Student: The target is an Activator of Hsp90 ATPase homologue 1/2-like C-terminal domain-containing protein from Flavobacteriales: MKQLEFETEINAAPEKVWETMWSAENYGKWTPGHRYEGNWETASEMRFFDKDNNGMYNRVETHIPNRELKMKHLGWIMAGELDPQNWTDSEVTYFFEPTNSGTLLKIEINALDEFVDFYHGYIPKILANIKELAEN

The starting binder is a nanobody: QLQLQESGPGLVKPSETLSLTCTVSGGSLDSIPYYWSWIRQPPGKGLEWIGHIFLGTSRKYNPSLKNRVTISVDTSKNQFSLKLSSVTAADTAVYYCAREYVGTGKIDSRGQGTLVTVSS

Computed backbone of the complex, before any changes:
Amino acid sequence: MKQLEFETEINAAPEKVWETMWSAENYGKWTPGHRYEGNWETASEMRFFDKDNNGMYNRVETHIPNRELKMKHLGWIMAGELDPQNWTDSEVTYFFEPTNSGTLLKIEINALDEFVDFYHGYIPKILANIKELAEN
Amino acid sequence: QLQLQESGPGLVKPSETLSLTCTVSGGSLDSIPYYWSWIRQPPGKGLEWIGHIFLGTSRKYNPSLKNRVTISVDTSKNQFSLKLSSVTAADTAVYYCAREYVGTGKIDSRGQGTLVTVSS
Repeated sequence: MKQLEFETEINAAPEKVWETMWSAENYGKWTPGHRYEGNWETASEMRFFDKDNNGMYNRVETHIPNRELKMKHLGWIMAGELDPQNWTDSEVTYFFEPTNSGTLLKIEINALDEFVDFYHGYIPKILANIKELAEN
Repeated sequence: QLQLQESGPGLVKPSETLSLTCTVSGGSLDSIPYYWSWIRQPPGKGLEWIGHIFLGTSRKYNPSLKNRVTISVDTSKNQFSLKLSSVTAADTAVYYCAREYVGTGKIDSRGQGTLVTVSS
């Protein structure tokens, strides 16, 4: 397991950044072809799908609107079917910190070792997409 | 339906580079729960894992081959490729590209295979 941190400053209020990321209407704009199912409630499951109906499902650990979202990774989705994993520490946390000019968006990931290179390539790209969408 | 198809020369001279391409249809190379792998079977022997790419960015290679192996990806063509340098007769094998489930390495889909012979 590796702890990873990423951040970007966004010239938009936390409420706008949150809506840009998590509304059903906007989610697929910064993650093209992806969708989710679930209601974000603490202790509930969220399911995230790519265009092949593959992906991940997570349990919501913390949901503080416009401030913090924390999810524990539970397993895979393989062609629409859940495949539970025995991961104990794999998780992601999103922080939306107000600043004088908008938001400091932070992503903290407790990552499986084999995902580290992927996250280093992927997360900066989605942060750039979110920044572009939230500011325009 | 996911399909994988190997392509490349069937005959390679000793000391040259073996080069193969896998074309994927019915699925995406960046789909999350999968490795995209090259595997070979030398005549009369079992399957040997060559290496894989994960999510277009993360590469791992068989340690016995790693100095000679490069796996690359072209996501715009939905293709991934193998280069194996400095080949000898021991590299004669049927080569397969495959999709493997992350975590277990279980092959869930595989191409038909292509024979590559290393001969002068």

Where do they meet?

Tutor: The target offers strand residues W76 and M78, a polar stretch from D50 to N54, and a helical face bearing E114, F115 and F118. The binder's CDR1 loop meets the polar stretch and shares the strand residues with CDR3, while CDR2 lies against the helical face. All structures and changes in binding here are computed, not measured.

Student: What does the binder edit P33Q do?

Tutor: P33 in CDR1 rests against the target's N54, W76 and M78. Glutamine is expected to reduce affinity sharply, and no reliable bound arrangement emerges. Proline probably both fits this surface and stiffens the loop.

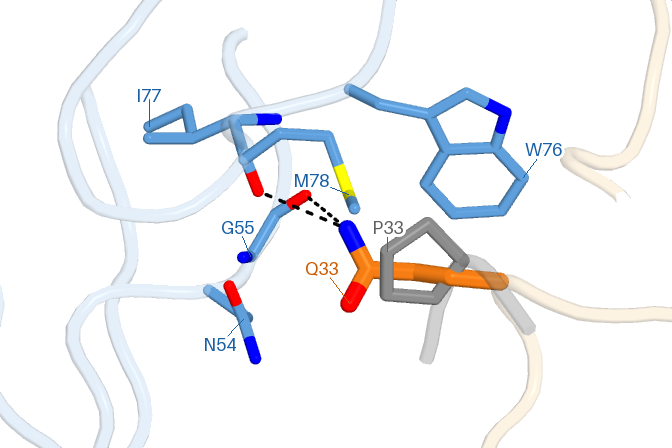
P33Q is shown with the old side chain gray, the new one orange, and target residues N54, W76 and M78 blue. Each close-up shows one of several predicted models, with close polar atoms joined by dashes; the text counts only contacts that most of the models share.

Student: And Y101N, in CDR3?

Tutor: Y101 lies against target M78. This edit is expected to reduce affinity, and the binder's placement becomes uncertain. Asparagine is probably too short and polar to replace a ring against methionine.

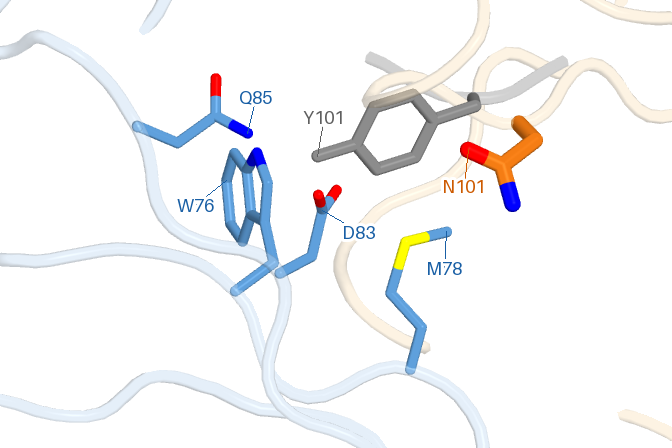
Y101N is shown with target W76, M78, D83 and Q85.

Student: What about G103Y?

Tutor: G103 in CDR3 has no consistent contact with the target. A large reduction in affinity is expected with tyrosine. The complex is poorly defined, perhaps because the ring crowds the interface.

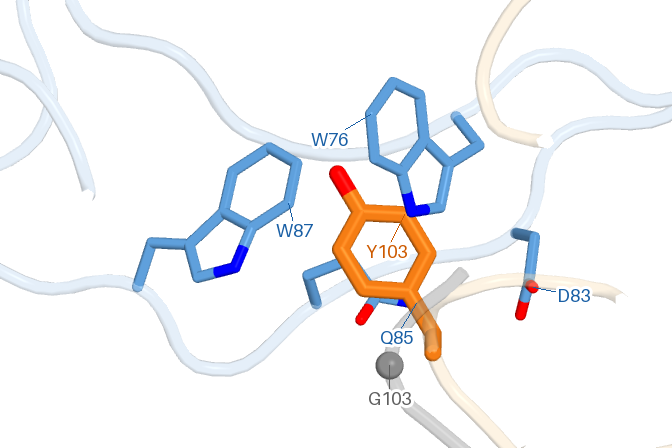
An overlay shows G103Y with target W76, D83, Q85 and W87.

Student: And G103A?

Tutor: Replacing that same unengaged glycine with alanine is expected to enhance affinity, so this becomes the baseline, the design that edits build on and are compared with. A103 grazes target W76, D83 and Q85, and binder Y101 gains contact with D83. A methyl group may fit where a ring cannot.

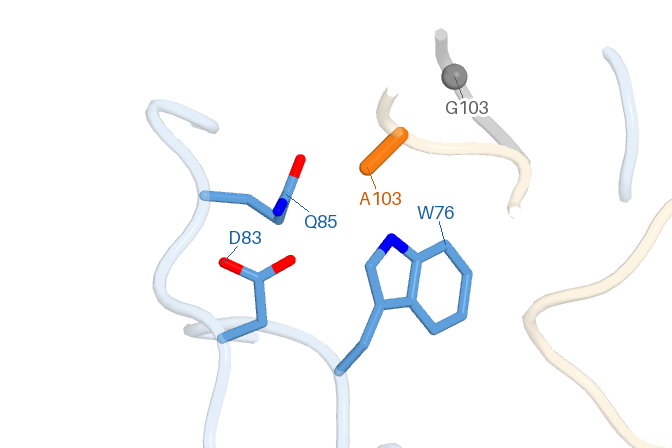
G103A is shown with target W76, D83 and Q85.

Student: How does S31N fare?

Tutor: S31 in CDR1 hydrogen-bonds to target D50 and N54. Asparagine is expected to reduce affinity greatly, leaving no dependable model of the complex. The longer side chain may not fit this polar spot.

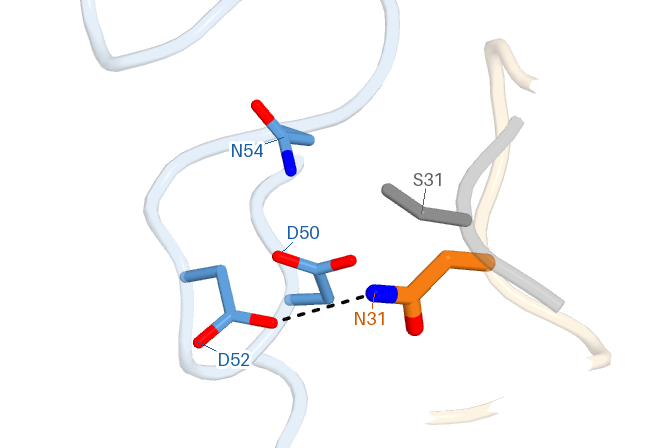
S31N is shown with target D50, D52 and N54.

Student: What happens with Y35I?

Tutor: Y35 in CDR1 leans on target E114 and hydrogen-bonds to it. The edit is expected to reduce affinity. Isoleucine makes no lasting contact, and losing tyrosine's reach and hydroxyl probably outweighs the contact binder P33 gains with target M78.

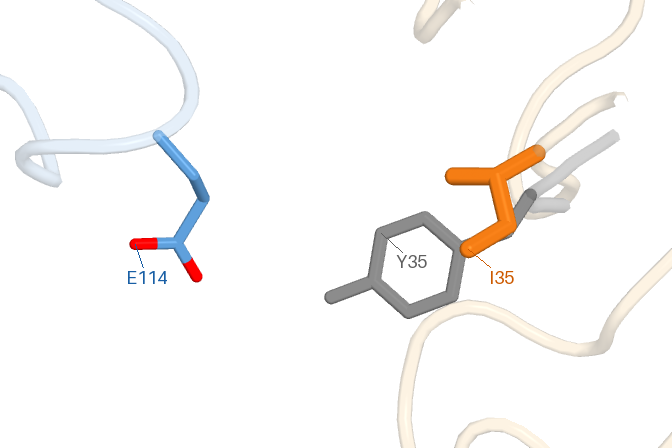
Y35I is shown with target E114.

Student: And S58D, in CDR2?

Tutor: S58 only brushes target E114. Aspartate is expected to reduce affinity. It sits near target D117, and binder Y35 loses its contacts with E114, so repulsion from this acidic patch is a likely cause.

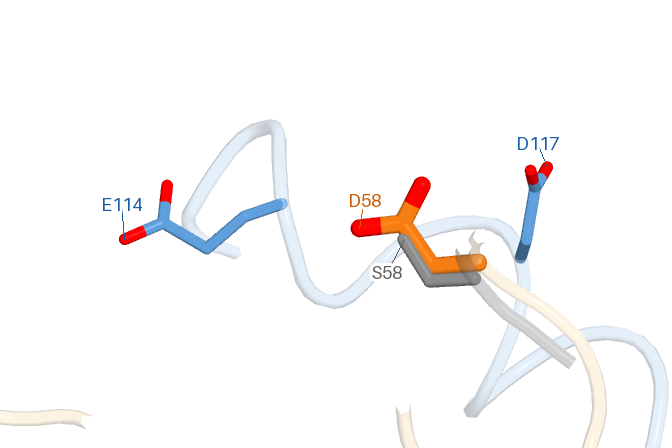
S58D is shown with target E114 and D117.

Student: What does G27R do?

Tutor: G27 in CDR1 has a faint contact with target D52. Reduced affinity is expected here. Arginine settles against D52 and binder I32 gains contact with target G55, but binder S28 loses its hydrogen bond to D52. Replacing glycine may distort the loop enough to cancel any charge attraction.

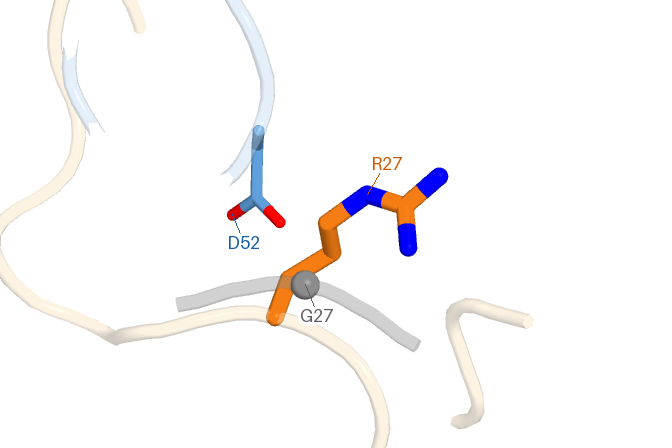
G27R is shown with target D52.

Student: How about F54Y?

Tutor: F54 in CDR2 sits against target E114 and F115. Tyrosine is expected to enhance affinity, and joins G103A in the baseline. Its ring contacts target F115 and F118. Binder I32 gains contact with target H34 and D50, including a backbone hydrogen bond to D50, while binder S28 loses a hydrogen bond to D52 and S31 loses those to D50 and N54. The benefit may come from aromatic packing, a resettled CDR1, or both.

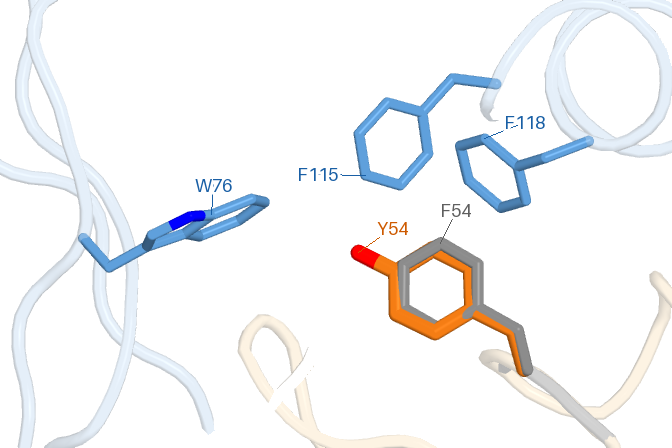
An overlay shows F54Y with target W76, F115 and F118.

Student: What about S58Y?

Tutor: In this baseline, S58 rests on target F118. Tyrosine is expected to reduce affinity, although it touches both D117 and F118. The contacts don't explain this result.

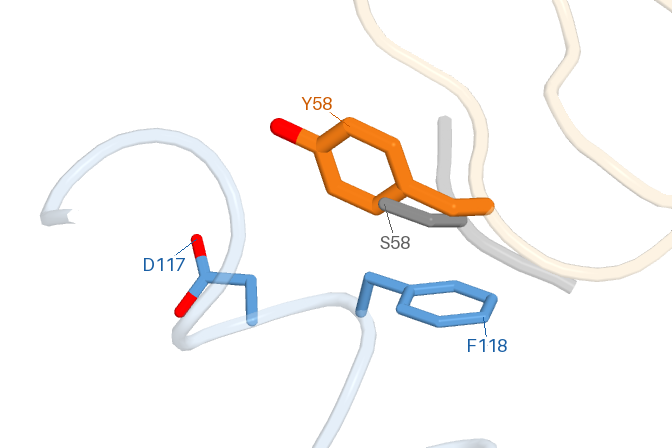
S58Y is shown with target D117 and F118.

Student: And S31E?

Tutor: S31 now just skims target D50. Glutamate is expected to reduce affinity steeply, and the binder finds no clear position. Its charge may repel target D50 and D52, but neutral asparagine also fares badly, suggesting that size matters.

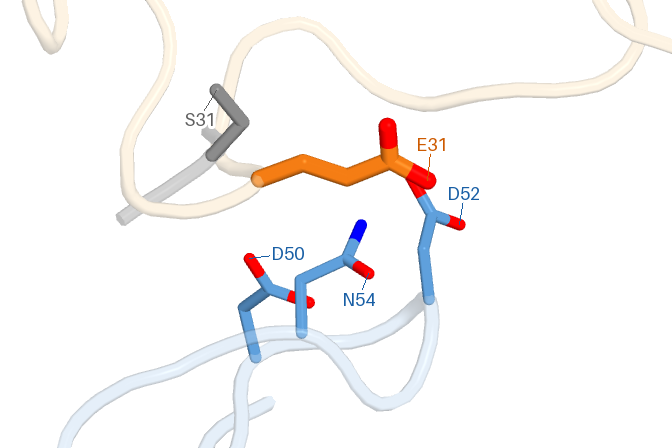
An overlay shows S31E with target D50, D52 and N54.

Student: What does Y101N do on this baseline?

Tutor: Y101 now contacts target W76 and M78 and hydrogen-bonds to D83. This time the expected reduction in affinity is large, again without a trustworthy complex. The tyrosine probably contributes more now, so there is more to lose.

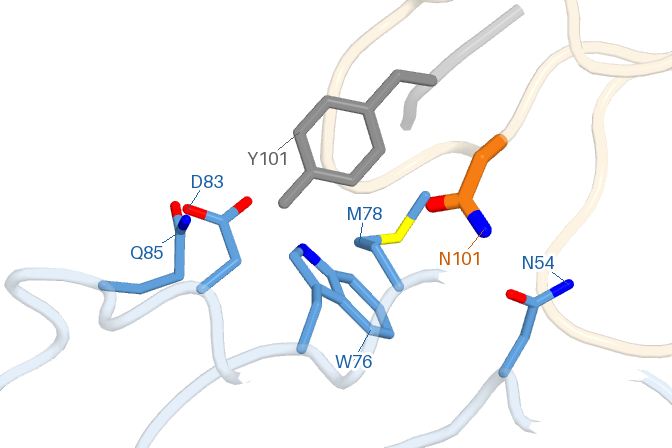
Y101N is shown with target N54, W76, M78, D83 and Q85.

Student: How does S28N fare?

Tutor: S28 in CDR1 touches target K51 and has a backbone hydrogen bond with D52. Asparagine is expected to reduce affinity greatly. It keeps that bond and adds another with D52, while binder S31 regains its bonds to target D50 and N54. The K51 contact disappears, but the contacts hardly explain so large a drop.

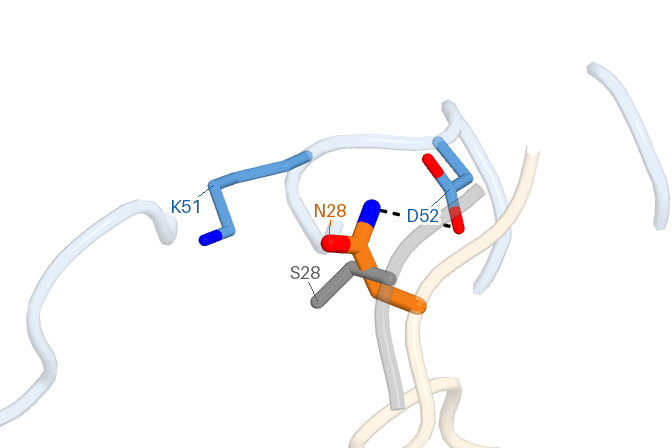
S28N is shown with target K51 and D52.

Student: What about D30N?

Tutor: D30 in CDR1 lightly touches target H34 and D50. Despite its similar shape, asparagine is expected to reduce affinity sharply. No convincing bound arrangement remains, suggesting that the negative charge matters, perhaps near H34 or within the loop.

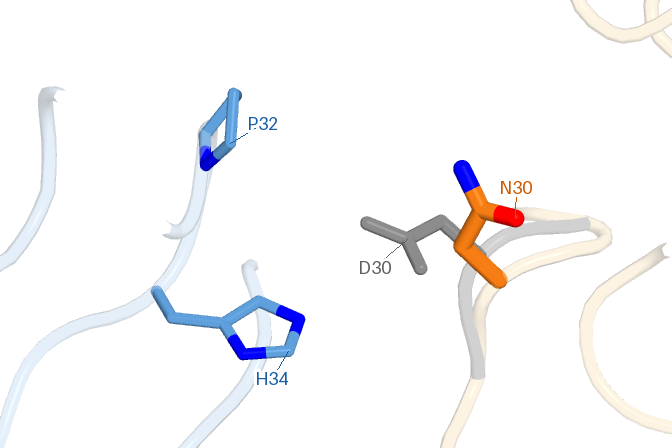
D30N is shown with target P32 and H34.

Student: And D30T?

Tutor: It replaces the same aspartate beside target H34 and D50. A large reduction in affinity is expected here too, with the binder's placement unresolved. Both substitutes lack the carboxylate, which may be their shared problem.

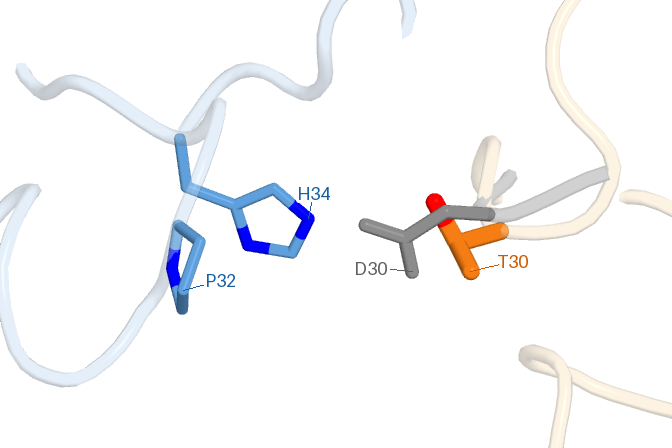
An overlay shows D30T with target P32 and H34.

Student: What happens with V102A?

Tutor: V102 in CDR3 presses on target W76. Alanine is expected to reduce affinity severely, and yields no reliable complex. It is probably too small to cover the tryptophan as valine does.

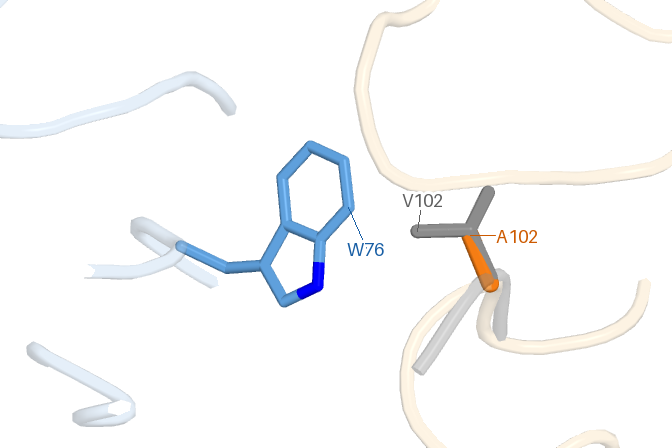
V102A is shown with target W76.

Student: And T57I?

Tutor: T57 in CDR2 lies against target K125. Isoleucine is expected to enhance affinity greatly, and enters the baseline. It contacts target F118, G121 and Y122, while binder S58 gains contact with D117. A nonpolar side chain probably suits the space that glycine leaves between those aromatic residues.

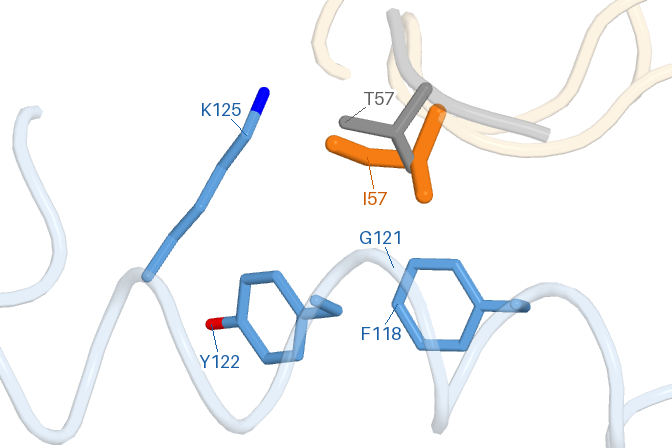
T57I is shown with target F118, G121, Y122 and K125.

Student: Which design is best overall?

Tutor: The one carrying F54Y, T57I and G103A, which together are expected to enhance affinity greatly over the start: QLQLQESGPGLVKPSETLSLTCTVSGGSLDSIPYYWSWIRQPPGKGLEWIGHIYLGISRKYNPSLKNRVTISVDTSKNQFSLKLSSVTAADTAVYYCAREYVATGKIDSRGQGTLVTVSS

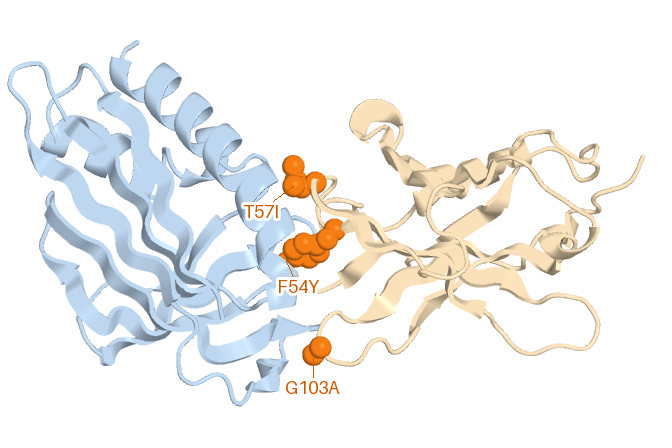
The final complex is shown with the target pale blue, the binder pale orange, and the side chains changed by F54Y, T57I and G103A as orange spheres.

Student: So what does this target want from a binder?

Tutor: The predictions favor nonpolar packing on two patches. On the helical face around target F115, F118 and Y122, the binder uses an aromatic Y54 and aliphatic L55 and I57. Around target W76 and M78, it uses I32, Y34, a rigid P33, a branched V102 and Y101, which also hydrogen-bonds to target D83. At binder position 103, alanine is favored over glycine or tyrosine.

Along the polar stretch, the predictions favor keeping the binder's small S28 and S31 and acidic D30. Binder G27 and Y35 also beat their substitutes, though neither is a main contact in the final design. Edits to avoid include aspartate or tyrosine at binder position 58, near target D117, and shrinking positions 101 or 102. Extra hydrogen bonds alone are a poor guide to predicted affinity.